Q: The target is a DUF86 domain-containing protein from the Patescibacteria group.

Target sequence: MQVQQKERPALQSILFSLNEVIAALSALAEINKLHAEIREMNSVQRENLVLRAETVVTLVGATRDYFCIRIANLFDKRKDIHSLKKYFRGDAIDKLEKHAITVAAIKARHNNIAHMGKIYTKWPEIDDILAATDLKELLEGIRLGILINR

Starting minibinder: MSKEKWKLIKRFLEEQKSFAKEQLEEAEKIPDPEEKEEKIKDLFENLDNLEEAIEMVEEQINS

This is the structural model for those sequences.
Amino acid sequence: MQVQQKERPALQSILFSLNEVIAALSALAEINKLHAEIREMNSVQRENLVLRAETVVTLVGATRDYFCIRIANLFDKRKDIHSLKKYFRGDAIDKLEKHAITVAAIKARHNNIAHMGKIYTKWPEIDDILAATDLKELLEGIRLGILINR
Amino acid sequence: MSKEKWKLIKRFLEEQKSFAKEQLEEAEKIPDPEEKEEKIKDLFENLDNLEEAIEMVEEQINS
């Protein structure tokens, strides 16, 4: 499929978003590993850290939140948002949209941004995100498919 | 962890900080004053944590 001239900015925006989601997933894995290593430290080891343990908790949370917002943006239905399904079709895209992590991320972004009330929707658990190897494979496969056909 | 990964994490933190500022603008529009005050407090605490995390990540990058 050849991309038309006016679809080039949309294609670049989609690829950027996919790259960001995949990069965030990789970063989350690294930060979570660092967090686990810090939890195994004794008090002397913790006192020698340049990076404080509570700061690592913030890094983990912010990286997860970024991942969830970016993955939810891939399926944002608003007219002014470049989303995956506006430009591409496929079984992998449908599977990604219906994935439990994606569904949870969309719901959490919606409730935490659009509904400023007292109802809090927890972001997906970090361990669940990192255990979802099928999610990672879907993301990477969709990115490759777009790059091949651009 | 490599300096490239720290730089990536810093960018994510900067984006989350920008997002929290947008949420502050939306929170100012909340009609219920008790709900509004609570949301604004939570968002400022989040911003403080993000700013501290950015400073510490910058130390890893520049070390």

A: Every structure and outcome here is a computed prediction, not a laboratory measurement.

Q: True or false: the binder variant L13D+E35Q+Q60N is predicted to outperform the starting design.

A: False, the two roughly tie. Helix 1 trades a leucine for an acid, while helix 2 loses a charge and has an amide shortened. Neither design settles reliably on the target, so there are no contacts to compare. The start remains the incumbent, the best design so far.

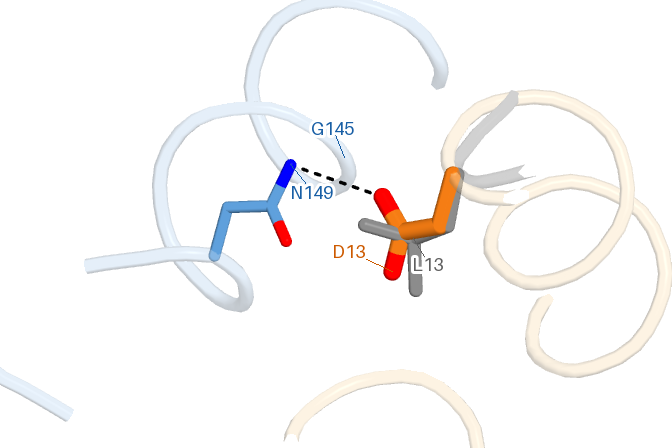
L13D near target G145 and N149, with the old binder laid onto the new pose, the old side chain gray, the new one orange and target residues blue. The close-ups each come from a single predicted structure, whose polar contacts are dashed; some don't hold up in repeat predictions, and the text doesn't count them.

Q: Would L8E+R11V+F12G bind better or worse than the incumbent?

A: Worse, by prediction. Helix 1 loses two hydrophobic side chains and a positive charge. Glycine may also weaken the helix, but no dependable pose confirms a cause.

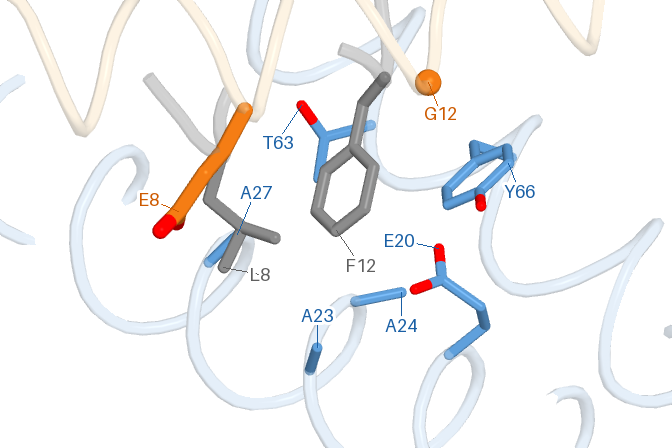
F12G and L8E with target E20, A23, A24, A27, T63 and Y66.

Q: Does R11V alone hold the target more tightly?

A: Seemingly not; its predicted grip loosens. The placement is still uncertain, though the lost charge or valine's poorer fit to a helix could contribute.

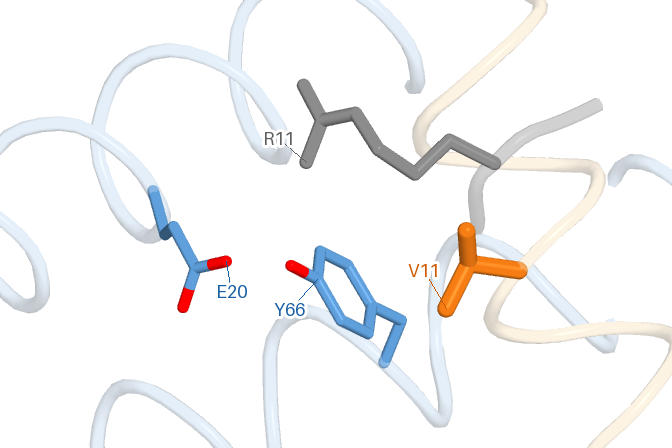
R11V with target E20 and Y66.

Q: Does F12D give better affinity?

A: No, poorer predicted affinity. Replacing an aromatic ring with a small acid may remove useful hydrophobic surface, but no contacts can be assigned.

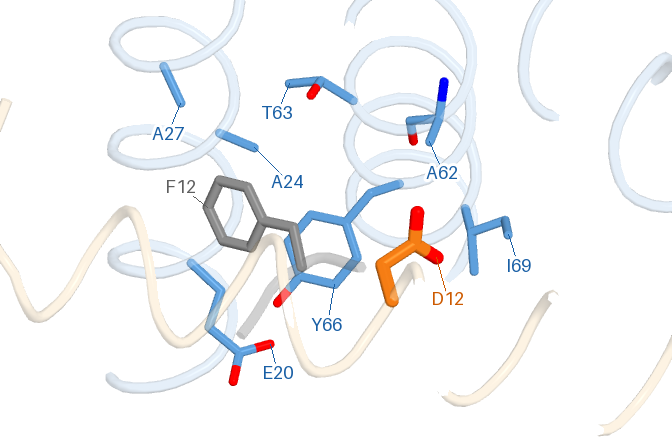
F12D with target residues including A24, A27 and Y66.

Q: Is the A53V version a better binder?

A: No, it is predicted to be poorer. A branched side chain may suit helix 2 less well than alanine, although the pose is too uncertain to tell.

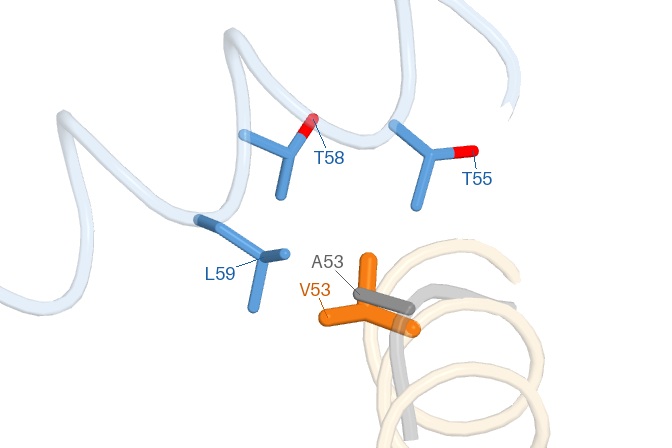
A53V with target T55, T58 and L59.

Q: Does R11L+E15I+Q60T hurt binding?

A: Yes, predicted binding suffers. Two charged residues in helix 1 turn hydrophobic, and a polar residue in helix 2 shrinks. No reliable interface emerges to show which matters.

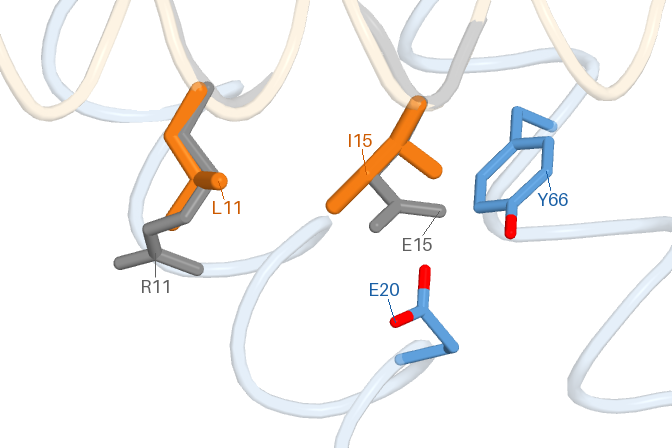
E15I and R11L near target E20 and Y66, with the old binder laid onto the new pose.

Q: True or false: M56E would outperform the incumbent.

A: True, by a large predicted margin, and it becomes the incumbent. With methionine here, the binder has no well-defined position. Now its E56, on helix 2, forms a salt bridge with target R52, hydrogen-bonds to that residue's backbone and to target T55, and rests against both. The carboxylate probably anchors the binder where this target loop meets a helix, through polar contacts that methionine cannot supply.

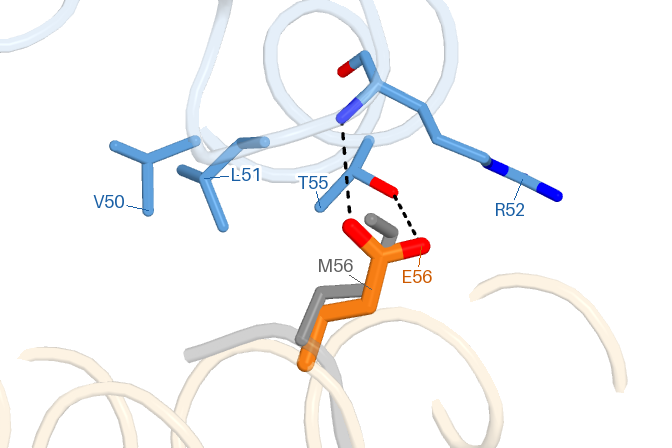
M56E with target V50, L51, R52 and T55.

Q: Would the L8F variant bind the target better or worse than the incumbent?

A: Far worse, in the prediction. Leucine and phenylalanine both lie against target A23, so the contacts do not explain the drop. The rigid ring may be too bulky for this spot on helix 1.

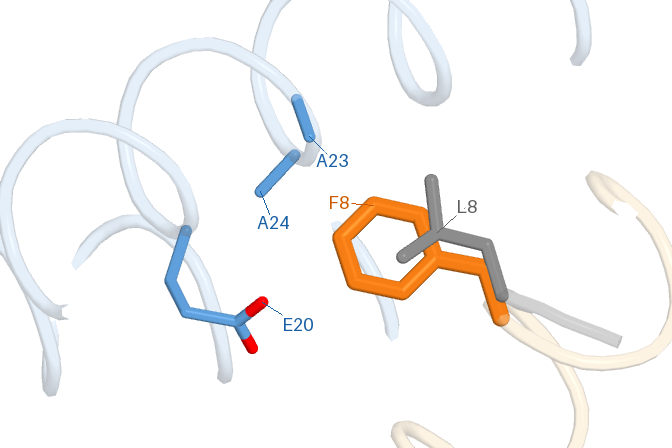
L8F with target E20, A23 and A24.

Q: Does K5M+E35D+K39M hold on more tightly?

A: Seemingly yes; the predicted grip improves, and all three join M56E in the incumbent. On helix 1, binder position 5 exchanges a salt bridge with target E30 for packing against target A27. On helix 2, D35 only grazes target G117, where glutamate sat more snugly, and M39 keeps lysine's contact with target M116.

Elsewhere, binder M1 and F12 gain contacts with target I31 and A27 respectively, while binder Q16 loses a hydrogen bond to the backbone of target Y66. Better nonpolar packing may explain the gain, but no single substitution can be credited.

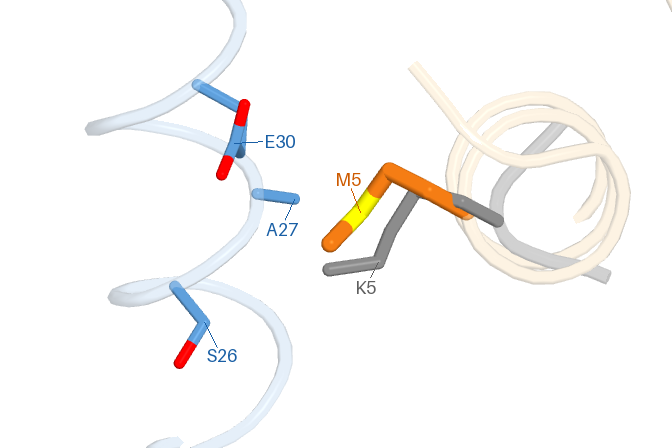
K5M with target S26, A27 and E30.

Q: Does D42A improve affinity?

A: No, predicted affinity is about equal, so the incumbent stays. Neither side chain at this helix 2 position makes a lasting target contact, which probably explains the tolerance.

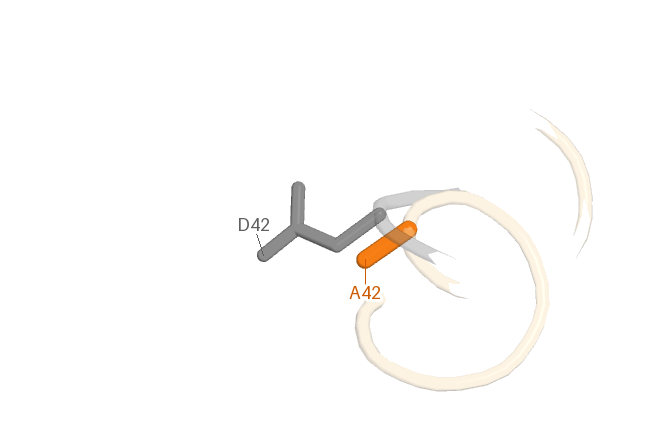
D42A, with no target residue close enough to draw.

Q: Is L8F+D42A+Q60L a better binder than the incumbent?

A: No, it is modelled as poorer. Binder F8 reaches target E20 as well as A23, binder L60 reaches target V50 as well as L51, and position 42 still has no steady partner. However, binder F12 loses its contact with target A23. L8F is the likeliest cause given its earlier result, though Q60L is not isolated. Touching more residues need not mean fitting better.

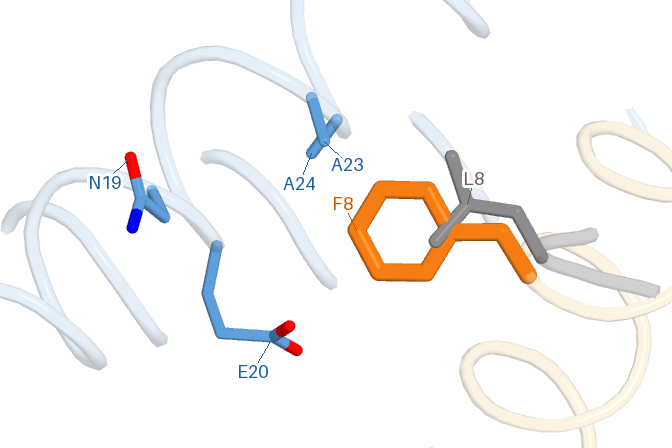
L8F with target N19, E20, A23 and A24.

Q: Does F19D+Q23E+E56I hurt binding?

A: Yes, predicted binding falls sharply, and the pose becomes uncertain. In the incumbent, binder F19 lies against target I69 and I113, and binder Q23 against target M116. Acids probably suit these nonpolar partners poorly. Isoleucine also cannot reproduce the polar bonds from binder E56 to target R52 and T55. Any of the three could contribute.

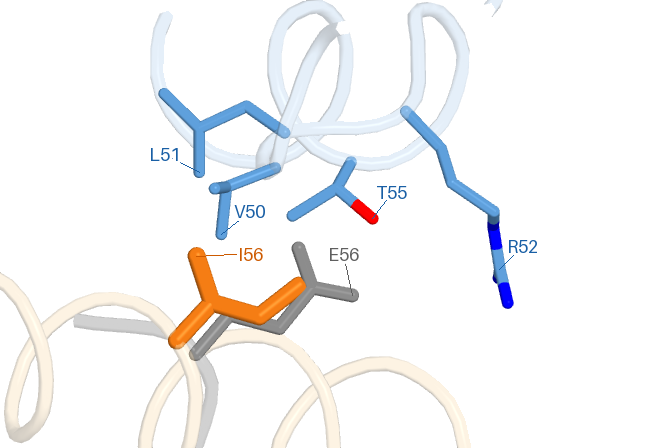
E56I with target V50, L51, R52 and T55.

Q: True or false: I9V+E22K+E52K would outperform the incumbent.

A: False, they are predicted to tie, and the incumbent stays. Binder V9 keeps isoleucine's contact with target I31, while position 22 loses only a glancing touch on target I113. Binder position 52 gives up its salt bridge and merely brushes target R52. That bridge appears dispensable, at least in this combination.

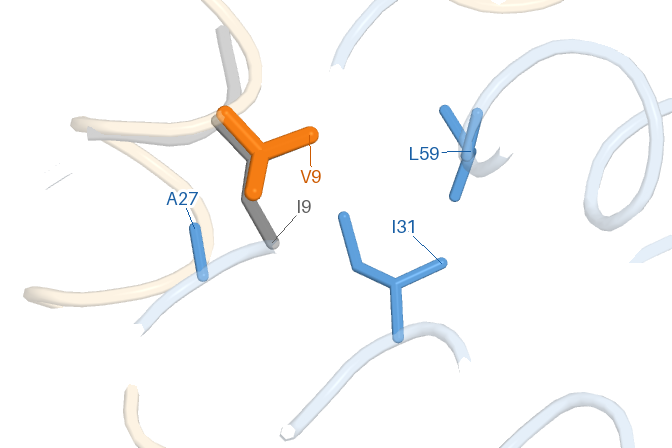
I9V with target A27, I31 and L59.

Q: Would F12K+L50F+E56R bind better or worse?

A: Far worse, as computed, with no dependable pose. Lysine replaces binder F12, which nestles among target A23, A24, A27 and Y66. Arginine reverses the charge facing target R52, and phenylalanine enlarges binder L50, which only skims target T58 and A62. Lost packing and charge repulsion are plausible causes, but their effects cannot be separated.

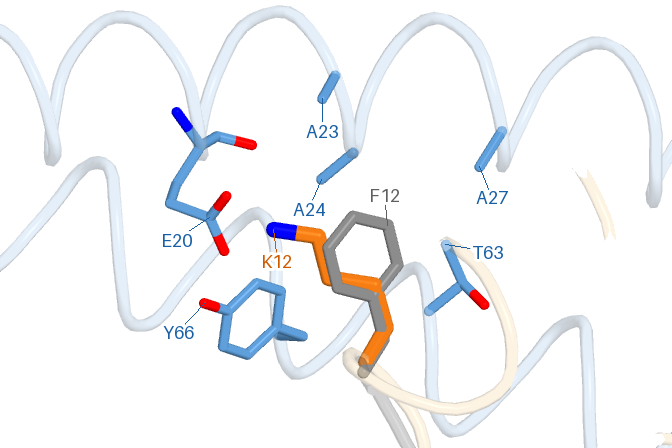
F12K, with the variant laid onto the earlier design's pose, near target residues including A23, A24, A27 and Y66.

Q: Does L13I+E56Y+Q60T grip the target more tightly?

A: Seemingly not; its predicted grip is similar, and the incumbent stays. Binder Y56 loses glutamate's salt bridge and hydrogen bonds but lies against target R52, T55 and L59. Binder I13 keeps target L59 and adds A62, while binder T60 lets go of target L51. Binder W6 shifts from target L51 to I31 and L34, and binder F19 gains target W123. The added packing may offset the lost polar bonds, so an acid at position 56 seems not to be the only workable choice.

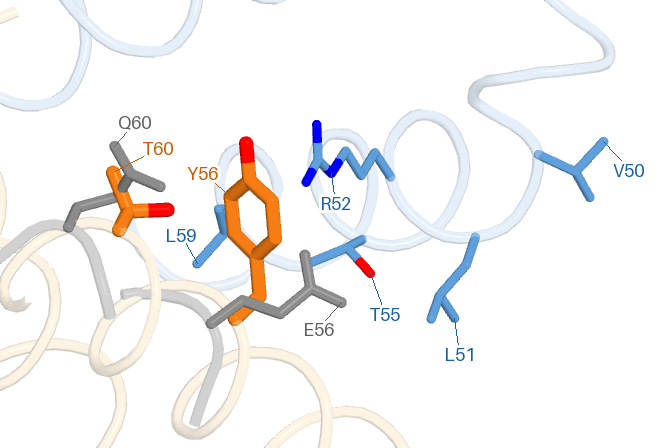
E56Y and Q60T with target V50, L51, R52, T55 and L59.

Q: Does W6I+R11K+Q16W give better affinity?

A: No, far poorer predicted affinity, and the binder loses its defined placement. In the incumbent, W6 covers target L51 and L59, R11 forms a salt bridge with target E20, and Q16 fits against target A62, D65 and Y66. Isoleucine may leave a gap, lysine may pair less well, and tryptophan may crowd the target helix, but none is isolated here.

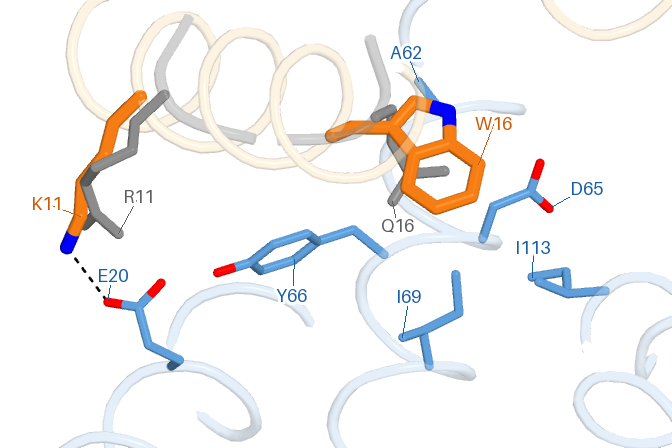
Q16W and R11K with target E20, A62, D65, Y66, I69 and I113.

Q: Is the Q16K version a better binder?

A: No, it is predicted to be far poorer. Binder K16 keeps the contact with target A62 and forms a salt bridge with target D65, but no longer lies against target Y66. Binder I9 gains target L59, while binder F12 and Q60 lose target A23 and L51 respectively. The longer, charged side chain seems to disturb the fit by more than a new salt bridge repays.

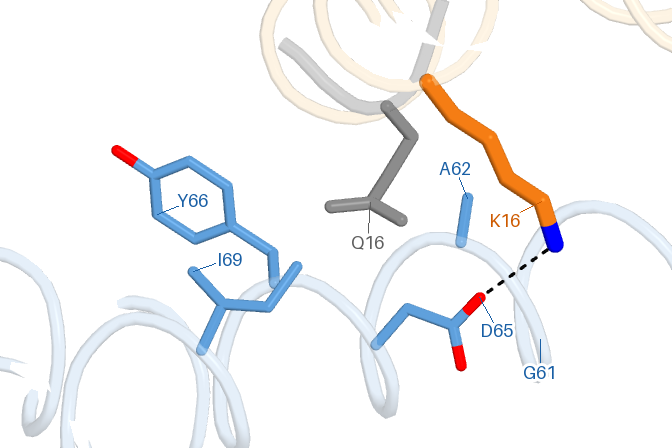
Q16K with target G61, A62, D65, Y66 and I69.

Q: Which design is best overall?

A: The incumbent carrying K5M+E35D+K39M+M56E, which is predicted to bind far better than the start and has a confidently modelled interface.

Its sequence: MSKEMWKLIKRFLEEQKSFAKEQLEEAEKIPDPEDKEEMIKDLFENLDNLEEAIEEVEEQINS

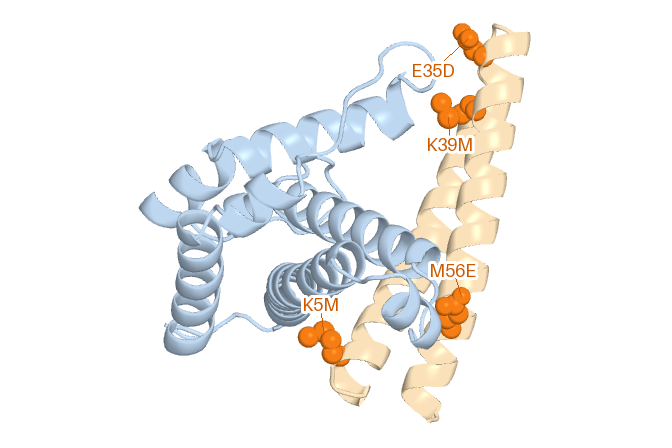
The whole final complex, with the target pale blue, the binder pale orange and side chains that differ from the start as orange spheres.

Q: What does this target want from a binder?

A: The predictions favor glutamate at binder position 56, facing target R52 and T55, as the clearest single gain. Tyrosine holds level there alongside other substitutions, whereas methionine fares far worse, as do combinations containing isoleucine or arginine.

They also favor a largely hydrophobic face on helix 1: M5 against target A27, W6 against target L51 and L59, L8 against target A23, F12 among the target's alanines and Y66, and F19 against target I69 and I113. Aliphatic side chains suit binder positions 9 and 13. Alongside these, the binder does best with arginine at 11, opposite target E20, and neutral glutamine at 16, beside target A62, D65 and Y66. Support for positions 5, 6, 9, 13 and 19 comes only from contacts and combined substitutions.

Binder positions 22, 42 and 52 appear tolerant. The predictions argue against phenylalanine at 8, valine at 11 or 53, lysine and probably tryptophan at 16, and a charge at 12 and probably at 19.